Q: How does a small helical binder grip a surface that mixes exposed hydrophobic side chains with many arginines and a few acids? The target is the regulatory protein RecX, and the binder has 63 residues.

Target: MSTLLDRALRILSMRDHSEAELRRKLASQPVSRRRFPRRAPSDAGKEAETSEQSPEITQEQIDAAIHYCLENDWLNDTRFAQRYISSRTRKGYGEQRIRMELMQKGVDRESIDGAFGEAEIDRPALAKAAAMKKFGDPLPAERDARIKIQRYLLSRGFSFDDIRAIYINL

Starting binder: LTERHRLYVEYWNARQKLDDARDNGTGEEYKRTKKEFHAKVAEIDRLLKELDKRLAAEAGRSQ

Folding the sequences together gives this model.
């Protein structure tokens, strides 16, 4: 009997999670109480199933489900970070922003550092690609345009050093 | 591991293949893998429905 583990596995089947994300979902109200799948017909208050499960979920039950997921590699914060990095870099975000987002998701610094180290990202090339997507190829070279490009890339989380490396005229 | 656990693990494995193709594959590899994923999910959903029907029938008889 592992109702909480069944819930954990269903959550993980939808996407990867950090350990902290899954803990929060398991500790909060059961997903079946949200009524989203049951709202299609009328969208009026559908709370009939909200009390089928005991609202008191123990920490020991959560810990057991988490440990089982970790032992089976269904949870892995380094893998989560690696895939998050891949997804966010494809969307043109820089390392500084991705690190902040991963920390907000509860991934520890060691796992974040490991994931970035393994990714071996060419950060100046990534910054250049993000800039070209926004401003065109080739990048405009005028002083005013370079200021706009720098501001944009900083807001996307690229470091100042990576931005400067785009302009390898030193 | 319950039969339900096994089906969710298969779902998880199928999604790992899809995510890997999205992250590391070509557009054609992703398109092919996405088609396979949807077929796999449809089969898993069918099996989950059959499992739920069988377990409900057993619960109705076993008390």
């Amino acid at each position: 009997m592992s109702t909480l583990l069944d819930r954990a596995l269903r959550i993980l089947s939808m996407r990867d999670h950090s350990e902290a994300e899954l803990r929060r979902k398991l500790a909060s109200q059961p997903v079946s109480r949200r009524r989203f799948p049951r709202r299609a017909p009328s969208d009026a208050g559908k709370e009939a199933e909200t009390s089928e499960q005991s609202p008191e979920i123990t920490q020991e039950q959560i810990d057991a489900a988490i440990h089982y997921c970790l032992e089976n590699d269904w949870l892995n914060d380094t893998r989560f970070a690696q895939r998050y990095i891949s997804s966010r870099t494809r969307k043109g975000y820089g390392e500084q922003r991705i690190r902040m987002e991963l920390m907000q998701k509860g991934v520890d610094r060691e796992s974040i550092d490991g994931a970035f180290g393994e990714a071996e990202i060419d950060r100046p090339a990534l910054a250049k690609a993000a800039a070209m997507k926004k401003f065109g190829d080739p990048l405009p070279a005028e002083r005013d345009a370079r200021i706009k490009i720098q501001r944009y890339l900083l807001s996307r989380g690229f470091s100042f050093d990576d931005i400067r490396a785009i302009y390898i005229n030193l | 591991l319950t039969e339900r656990h096994r089906l969710y693990v298969e779902y998880w494995n199928a999604r790992q293949k899809l995510d890997d193709a999205r992250d590391n594959g070509t557009g054609e590899e992703y398109k092919r893998t996405k088609k396979e994923f949807h077929a796999k999910v449809a089969e898993i959903d069918r099996l989950l429905k059959e499992l739920d029907k069988r377990l409900a029938a057993e619960a109705g008889r076993s008390q």

A: It has to cover the greasy parts while leaving polar groups with partners or water. Here the binder's first helix lies across the site. All structures and binding changes discussed are computed predictions, not experimental observations.

Q: Each candidate edits the best design so far and is compared with it. What about the binder's tyrosine 11 to arginine? The tyrosine rests against target Ser13.

A: This is predicted to be strongly beneficial, and it is carried forward. Arg11 keeps that contact and adds a hydrogen bond to the serine, probably because a long, flexible donor suits this polar spot.

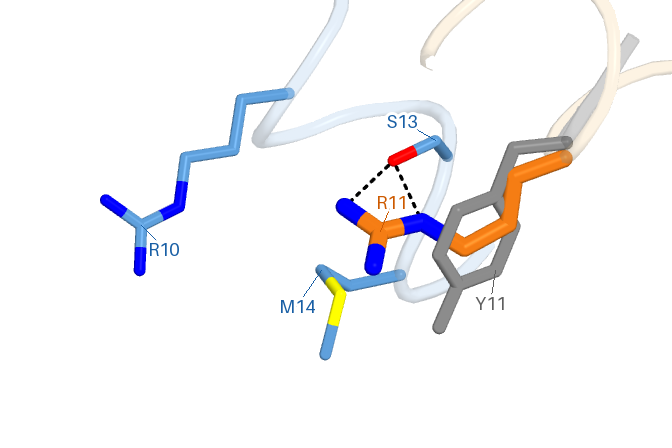
Tyrosine 11 to arginine near Arg10, Ser13 and Met14, with the old side chain gray, the new orange and target residues blue. Here and below, any dashes link polar atoms that lie close in one sampled model; the discussion ignores those that don't recur across predictions.

Q: And glutamine 63 to phenylalanine? This terminal residue has no lasting target contact.

A: The prediction is neutral, so the glutamine stays. The ring finds no partner either.

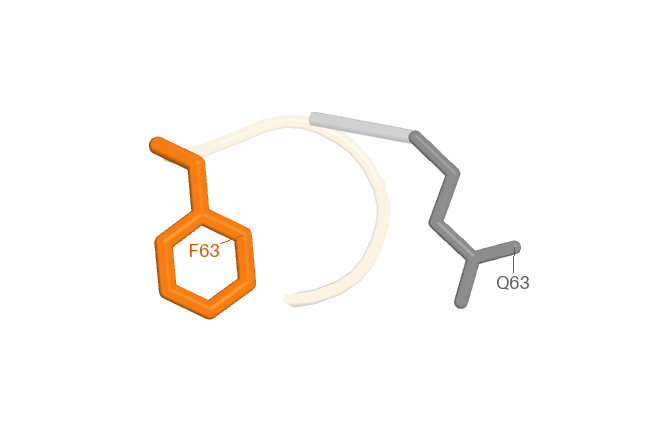
Glutamine 63 to phenylalanine, with the old binder overlaid on the new pose and no target residue nearby.

Q: What of aspartate 19 to leucine with aspartate 52 to asparagine? Asp19 forms a salt bridge with target Arg83 but sits near target Asp16; Asp52 is off the interface.

A: Together they are predicted to be beneficial, and both are kept. Leu19 lies against target Arg83, while Asn52 touches no target residue. Relieving repulsion from target Asp16 may outweigh the lost salt bridge, though neither edit is isolated.

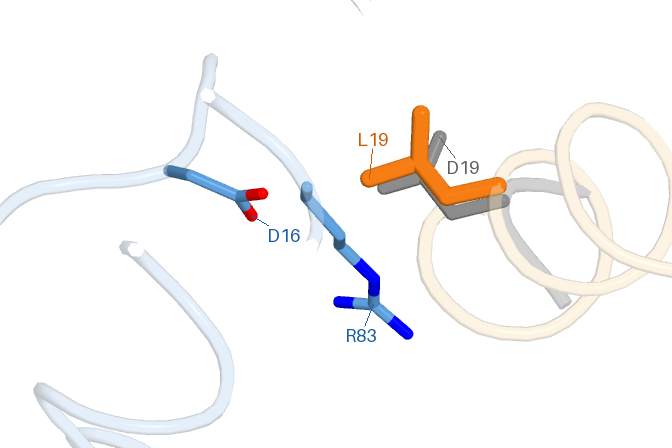
Aspartate 19 to leucine beside target Asp16 and Arg83.

Q: Next come tryptophan 12 to leucine and leucine 19 to valine. Trp12 contacts target Leu12, Asp73, Trp74 and Arg79 and hydrogen-bonds to the Trp74 backbone; Leu19 meets target Arg83.

A: The pair is predicted to be strongly deleterious and is dropped. Val19 still reaches Arg83, but the new leucine loses target Asp73, Arg79 and the hydrogen bond. The missing indole is the likelier cause, although valine also favors helices less.

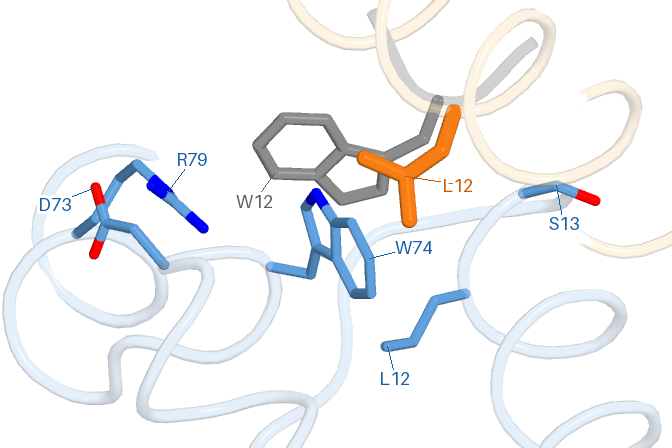
Tryptophan 12 to leucine among target Leu12, Ser13, Asp73, Trp74 and Arg79.

Q: How about tyrosine 8 to glutamate? The ring lies across target Asp6, Leu9 and Arg10.

A: A strongly deleterious change is predicted, so Tyr8 remains. Glu8 hydrogen-bonds to target Ser13 but loses Asp6, and binder Arg11 loses its bond to the Ser13 backbone. A carboxylate probably covers this patch poorly.

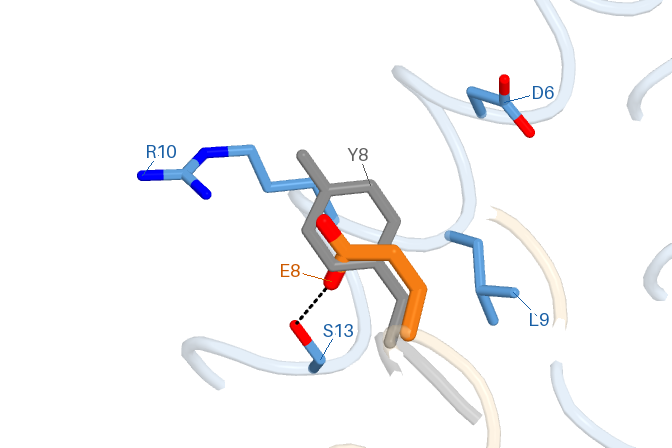
Tyrosine 8 to glutamate near target Asp6, Leu9, Arg10 and Ser13.

Q: Suppose the charge is positive, with tyrosine 8 to lysine on that same patch?

A: That too is predicted to be strongly deleterious and is set aside. No reliable binding pose emerges, so new contacts cannot be described. With both charges faring badly, the ring itself seems to matter.

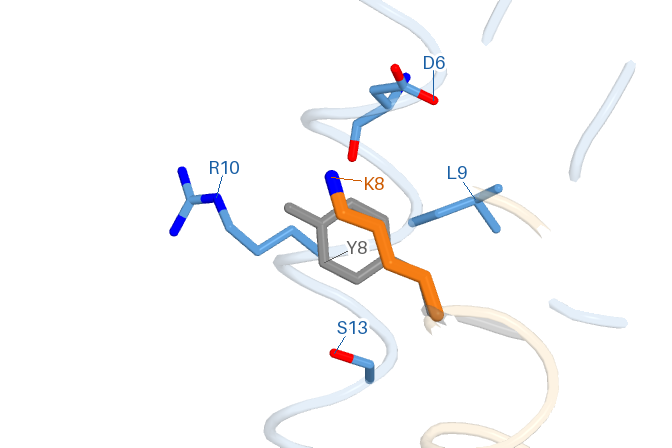
Tyrosine 8 to lysine, overlaid on the earlier pose near target Asp6, Leu9, Arg10 and Ser13.

Q: What about leucine 19 to arginine with arginine 22 to glycine? Leu19 touches target Arg83; Arg22 bonds to that residue's backbone and contacts target Arg90.

A: This candidate is predicted to be deleterious and goes no further. Arg19 bonds to the Arg83 backbone but brings positive charge near both target arginines, while Gly22 loses contact. Repulsion, lost packing or a looser helix could each contribute.

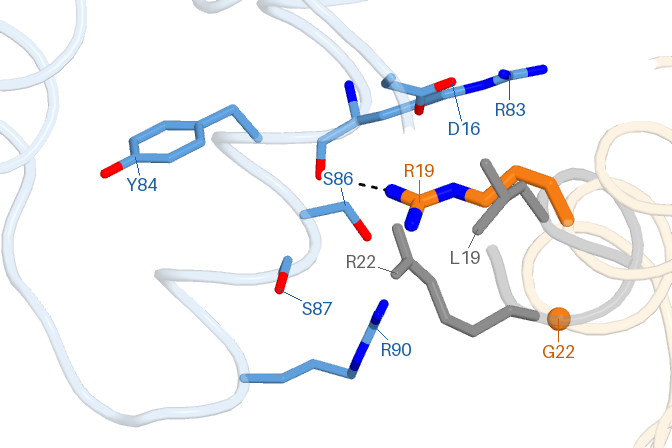
Leucine 19 to arginine and arginine 22 to glycine near target Asp16, Arg83, Tyr84, Ser86, Ser87 and Arg90.

Q: And the binder's arginine 15 to glutamine? It sits against target Met14 and Arg15.

A: The edit is predicted to be neutral and is not adopted. Gln15 hydrogen-bonds to the backbone of target Leu12, Ser13, Arg15 and Asp16, but those bonds may merely replace ones to water.

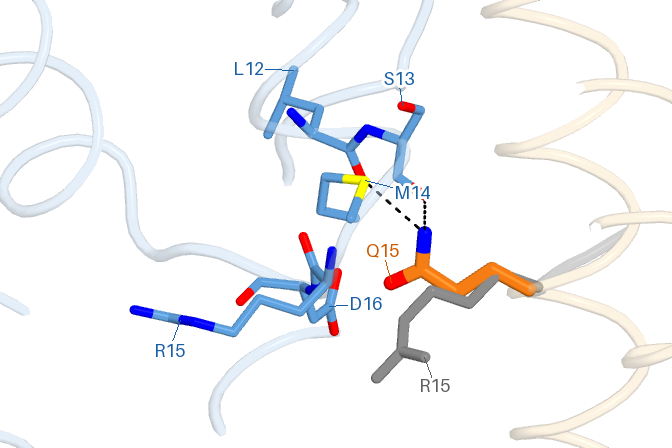
Arginine 15 to glutamine along target Leu12, Ser13, Met14, Arg15 and Asp16.

Q: Now take arginine 11 to valine with aspartate 20 to tryptophan. Arg11 bonds to the target's Ser13 backbone and touches Met14; Asp20 pairs with target Arg83.

A: The predicted effect is deleterious, so neither stays. Val11 touches only Ser13, Trp20 has no stable partner, and binder Trp12 loses several contacts. Valine's inability to donate a side-chain hydrogen bond may matter, but this pair cannot separate the causes.

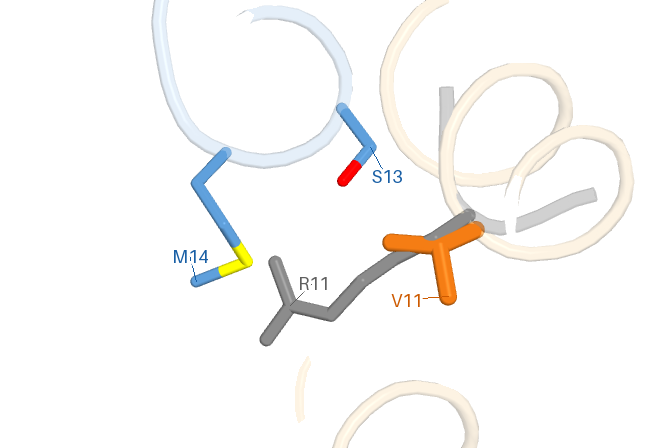
Arginine 11 to valine beside target Ser13 and Met14.

Q: What happens with leucine 1 to histidine and tyrosine 8 to glutamine? Leu1 has no persistent contact, while Tyr8 covers target Asp6, Leu9 and Arg10.

A: They are predicted to be deleterious and are discarded. His1 stays unengaged, and Gln8 keeps Leu9 and Arg10 but loses Asp6. Even an uncharged replacement seems unable to match the ring, though the effect of His1 is not separated out.

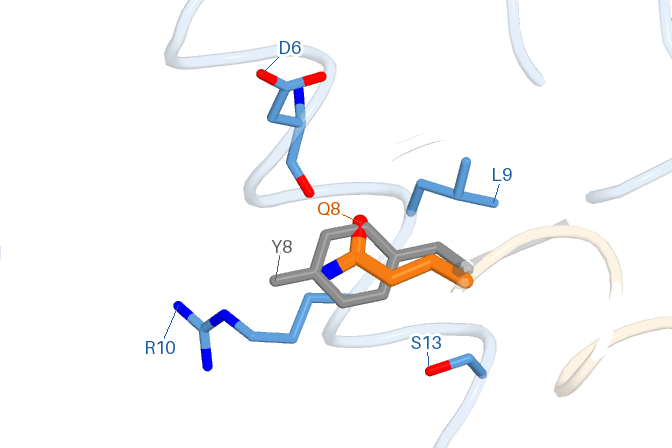
Tyrosine 8 to glutamine near target Asp6, Leu9, Arg10 and Ser13.

Q: How does histidine 5 to glutamine fare? The histidine touches target Leu9.

A: It is predicted to be beneficial and joins the best design so far. Gln5 keeps Leu9, reaches target Asp6 and hydrogen-bonds to the target's Ser2 backbone; binder Leu1 also settles against target Trp74. The flexible amide may secure this end of the helix.

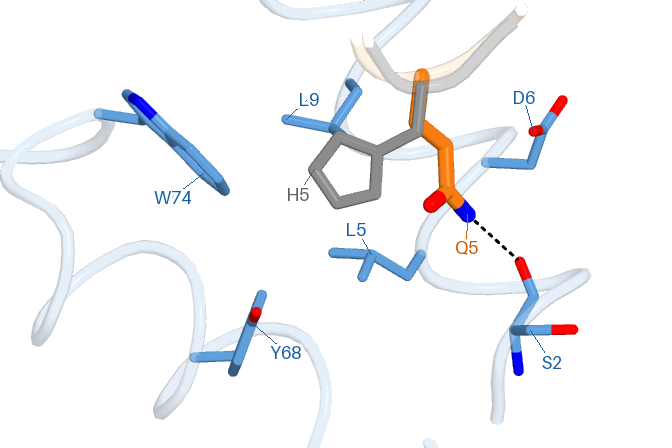
Histidine 5 to glutamine among target Ser2, Leu5, Asp6, Leu9, Tyr68 and Trp74.

Q: And leucine 19 to phenylalanine, where the leucine leans on target Arg83?

A: This comes out neutral in the prediction, so Leu19 stays. Phe19 meets the same arginine, and its extra bulk apparently adds little.

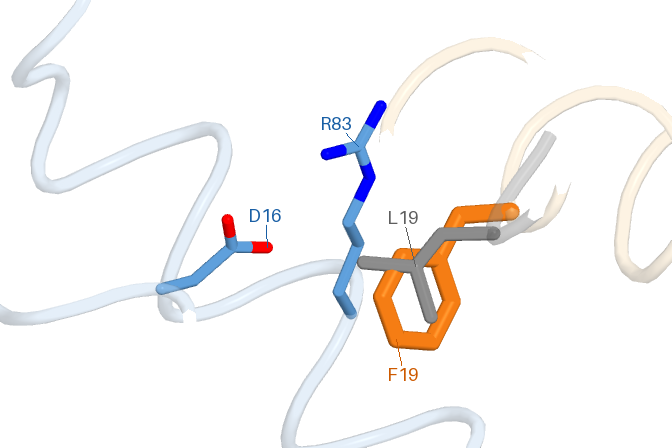
Leucine 19 to phenylalanine beside target Asp16 and Arg83.

Q: What about aspartate 20 to tryptophan alone? The aspartate now only grazes target Arg83.

A: Alone it is predicted to be neutral, and it is not kept. Trp20 makes no lasting contact. This points to Val11 as the cause of the earlier pair's loss, although the background differs a little.

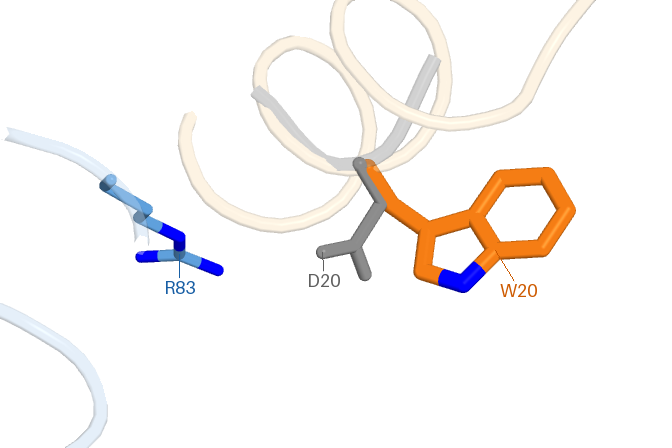
Aspartate 20 to tryptophan near target Arg83.

Q: Consider the binder's arginine 15 to leucine. Here the arginine bonds to the backbone of target Leu12 and Arg15, touches Met14 and forms a salt bridge with Asp16.

A: The predicted result is neutral, leaving the arginine in place. Leu15 only touches target Arg15. As with glutamine, polar contacts here seem to bring little net gain.

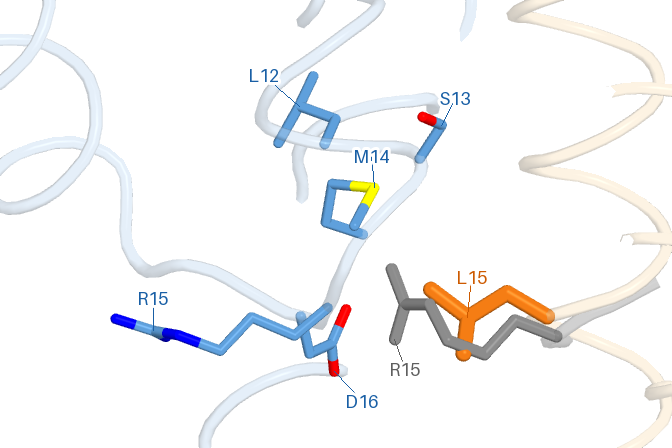
Arginine 15 to leucine along target Leu12, Ser13, Met14, Arg15 and Asp16.

Q: What of glutamine 5 to histidine with valine 9 to alanine? Gln5 engages target Ser2, Asp6 and Leu9; Val9 contacts target Leu9 and Trp74.

A: The combination is predicted to be deleterious and is passed over. His5 bonds to Asp6 instead of the Ser2 backbone, and Ala9 loses Leu9. Undoing the earlier gain could account for this, so alanine's share is unclear.

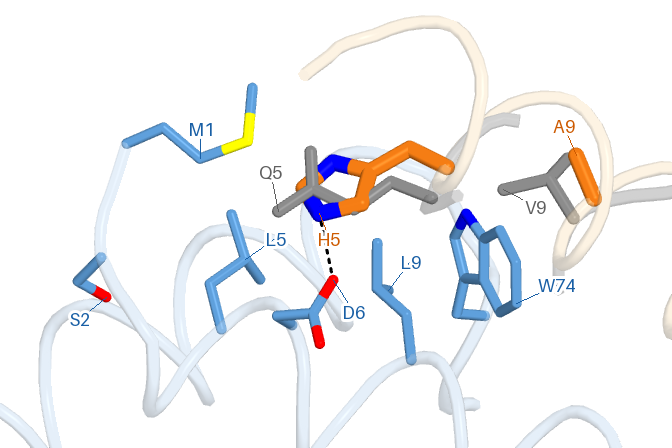
Glutamine 5 to histidine and valine 9 to alanine near target Met1, Ser2, Leu5, Asp6, Leu9 and Trp74.

Q: And tyrosine 8 to glutamate with leucine 19 to proline? The originals cover the target's Leu9 patch and Arg83, respectively.

A: These are predicted to be strongly deleterious, and neither is retained. Glu8 only brushes Leu9, and Pro19 loses contact. Glutamate is already costly alone, and proline probably distorts the helix as well.

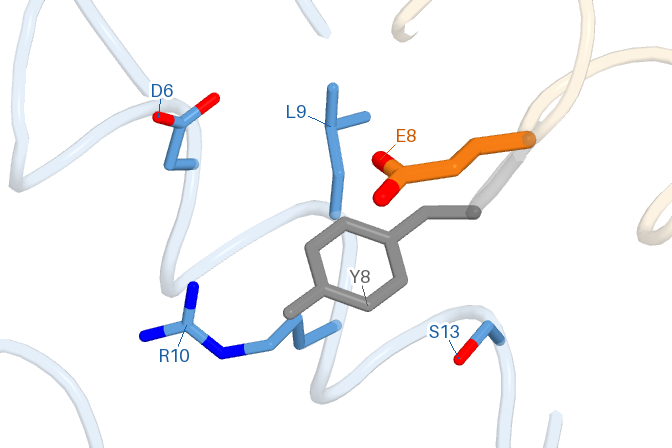
Tyrosine 8 to glutamate near target Asp6, Leu9, Arg10 and Ser13.

Q: How about leucine 19 to alanine with lysine 31 to arginine? Leu19 contacts target Arg83; Lys31, on the second helix, has no target partner.

A: A neutral outcome is predicted, so the design is unchanged. Ala19 still touches Arg83, and Arg31 stays clear of the target. This suggests that shedding the aspartate at 19 matters more than leucine's size.

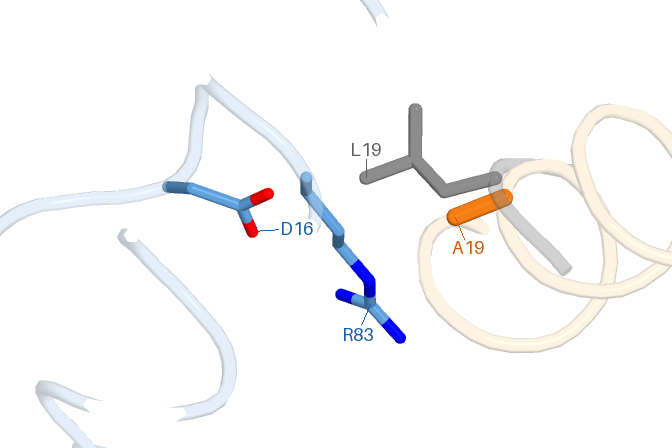
Leucine 19 to alanine beside target Asp16 and Arg83.

Q: What about tyrosine 8 to methionine with tryptophan 12 to methionine? Tyr8 spans target Asp6, Leu9 and Arg10; Trp12 spans target Leu12, Asp73, Trp74 and Arg79.

A: The pair is predicted to be deleterious and is left out. Met8 loses Asp6, and Met12 keeps only Trp74. Hydrophobicity alone seems not to replace broad rings, though the cost cannot be divided between them.

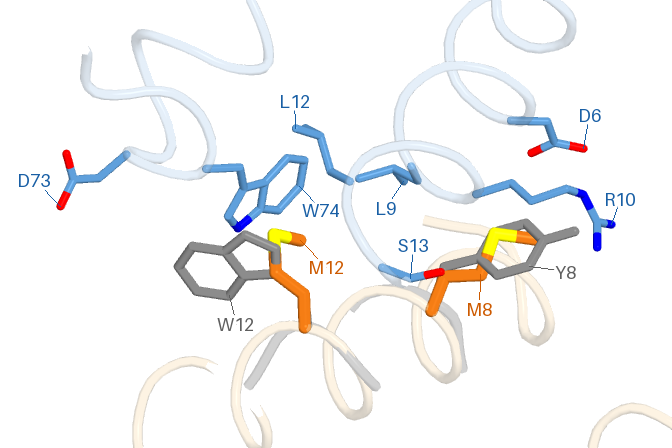
Tyrosine 8 and tryptophan 12 to methionine near target Asp6, Leu9, Arg10, Leu12, Ser13, Asp73 and Trp74.

Q: Which design is best overall?

A: The one carrying Gln5, Arg11, Leu19 and Asn52. It is predicted to bind far better than the start, with a confidently modelled interface.

Final binder: LTERQRLYVERWNARQKLLDARDNGTGEEYKRTKKEFHAKVAEIDRLLKELNKRLAAEAGRSQ

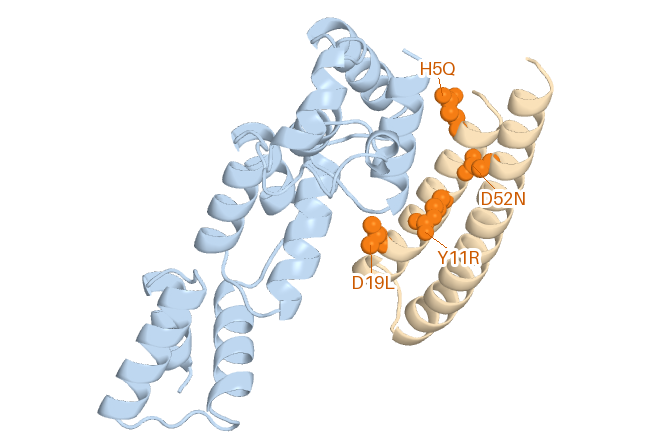
The final complex, with the target pale blue, the binder pale orange and the changed side chains as orange spheres.

Q: So what does this target want from a binder?

A: The predictions favor a helix with two aromatic anchors: Tyr8 over target Leu9 and Arg10, and Trp12 against target Leu12 and Trp74, though Trp12 is only ever changed alongside another edit. Around them, they favor flexible hydrogen-bond donors that reach the target's backbone, Gln5 for Ser2 and Arg11 for Ser13.

Binder position 19 appears to suit an uncharged, helix-compatible side chain against target Arg83, whether alanine, leucine or phenylalanine. Binder Val9, Gln16, Arg22 and Asp23 also make contacts, but their individual worth is unknown. Positions 15, 20 and 63 tolerate the replacements tried without gain.

The predictions argue against charge at position 8 and against giving up either ring. Less directly, they disfavor charge at 19 and proline or glycine within the binding helix.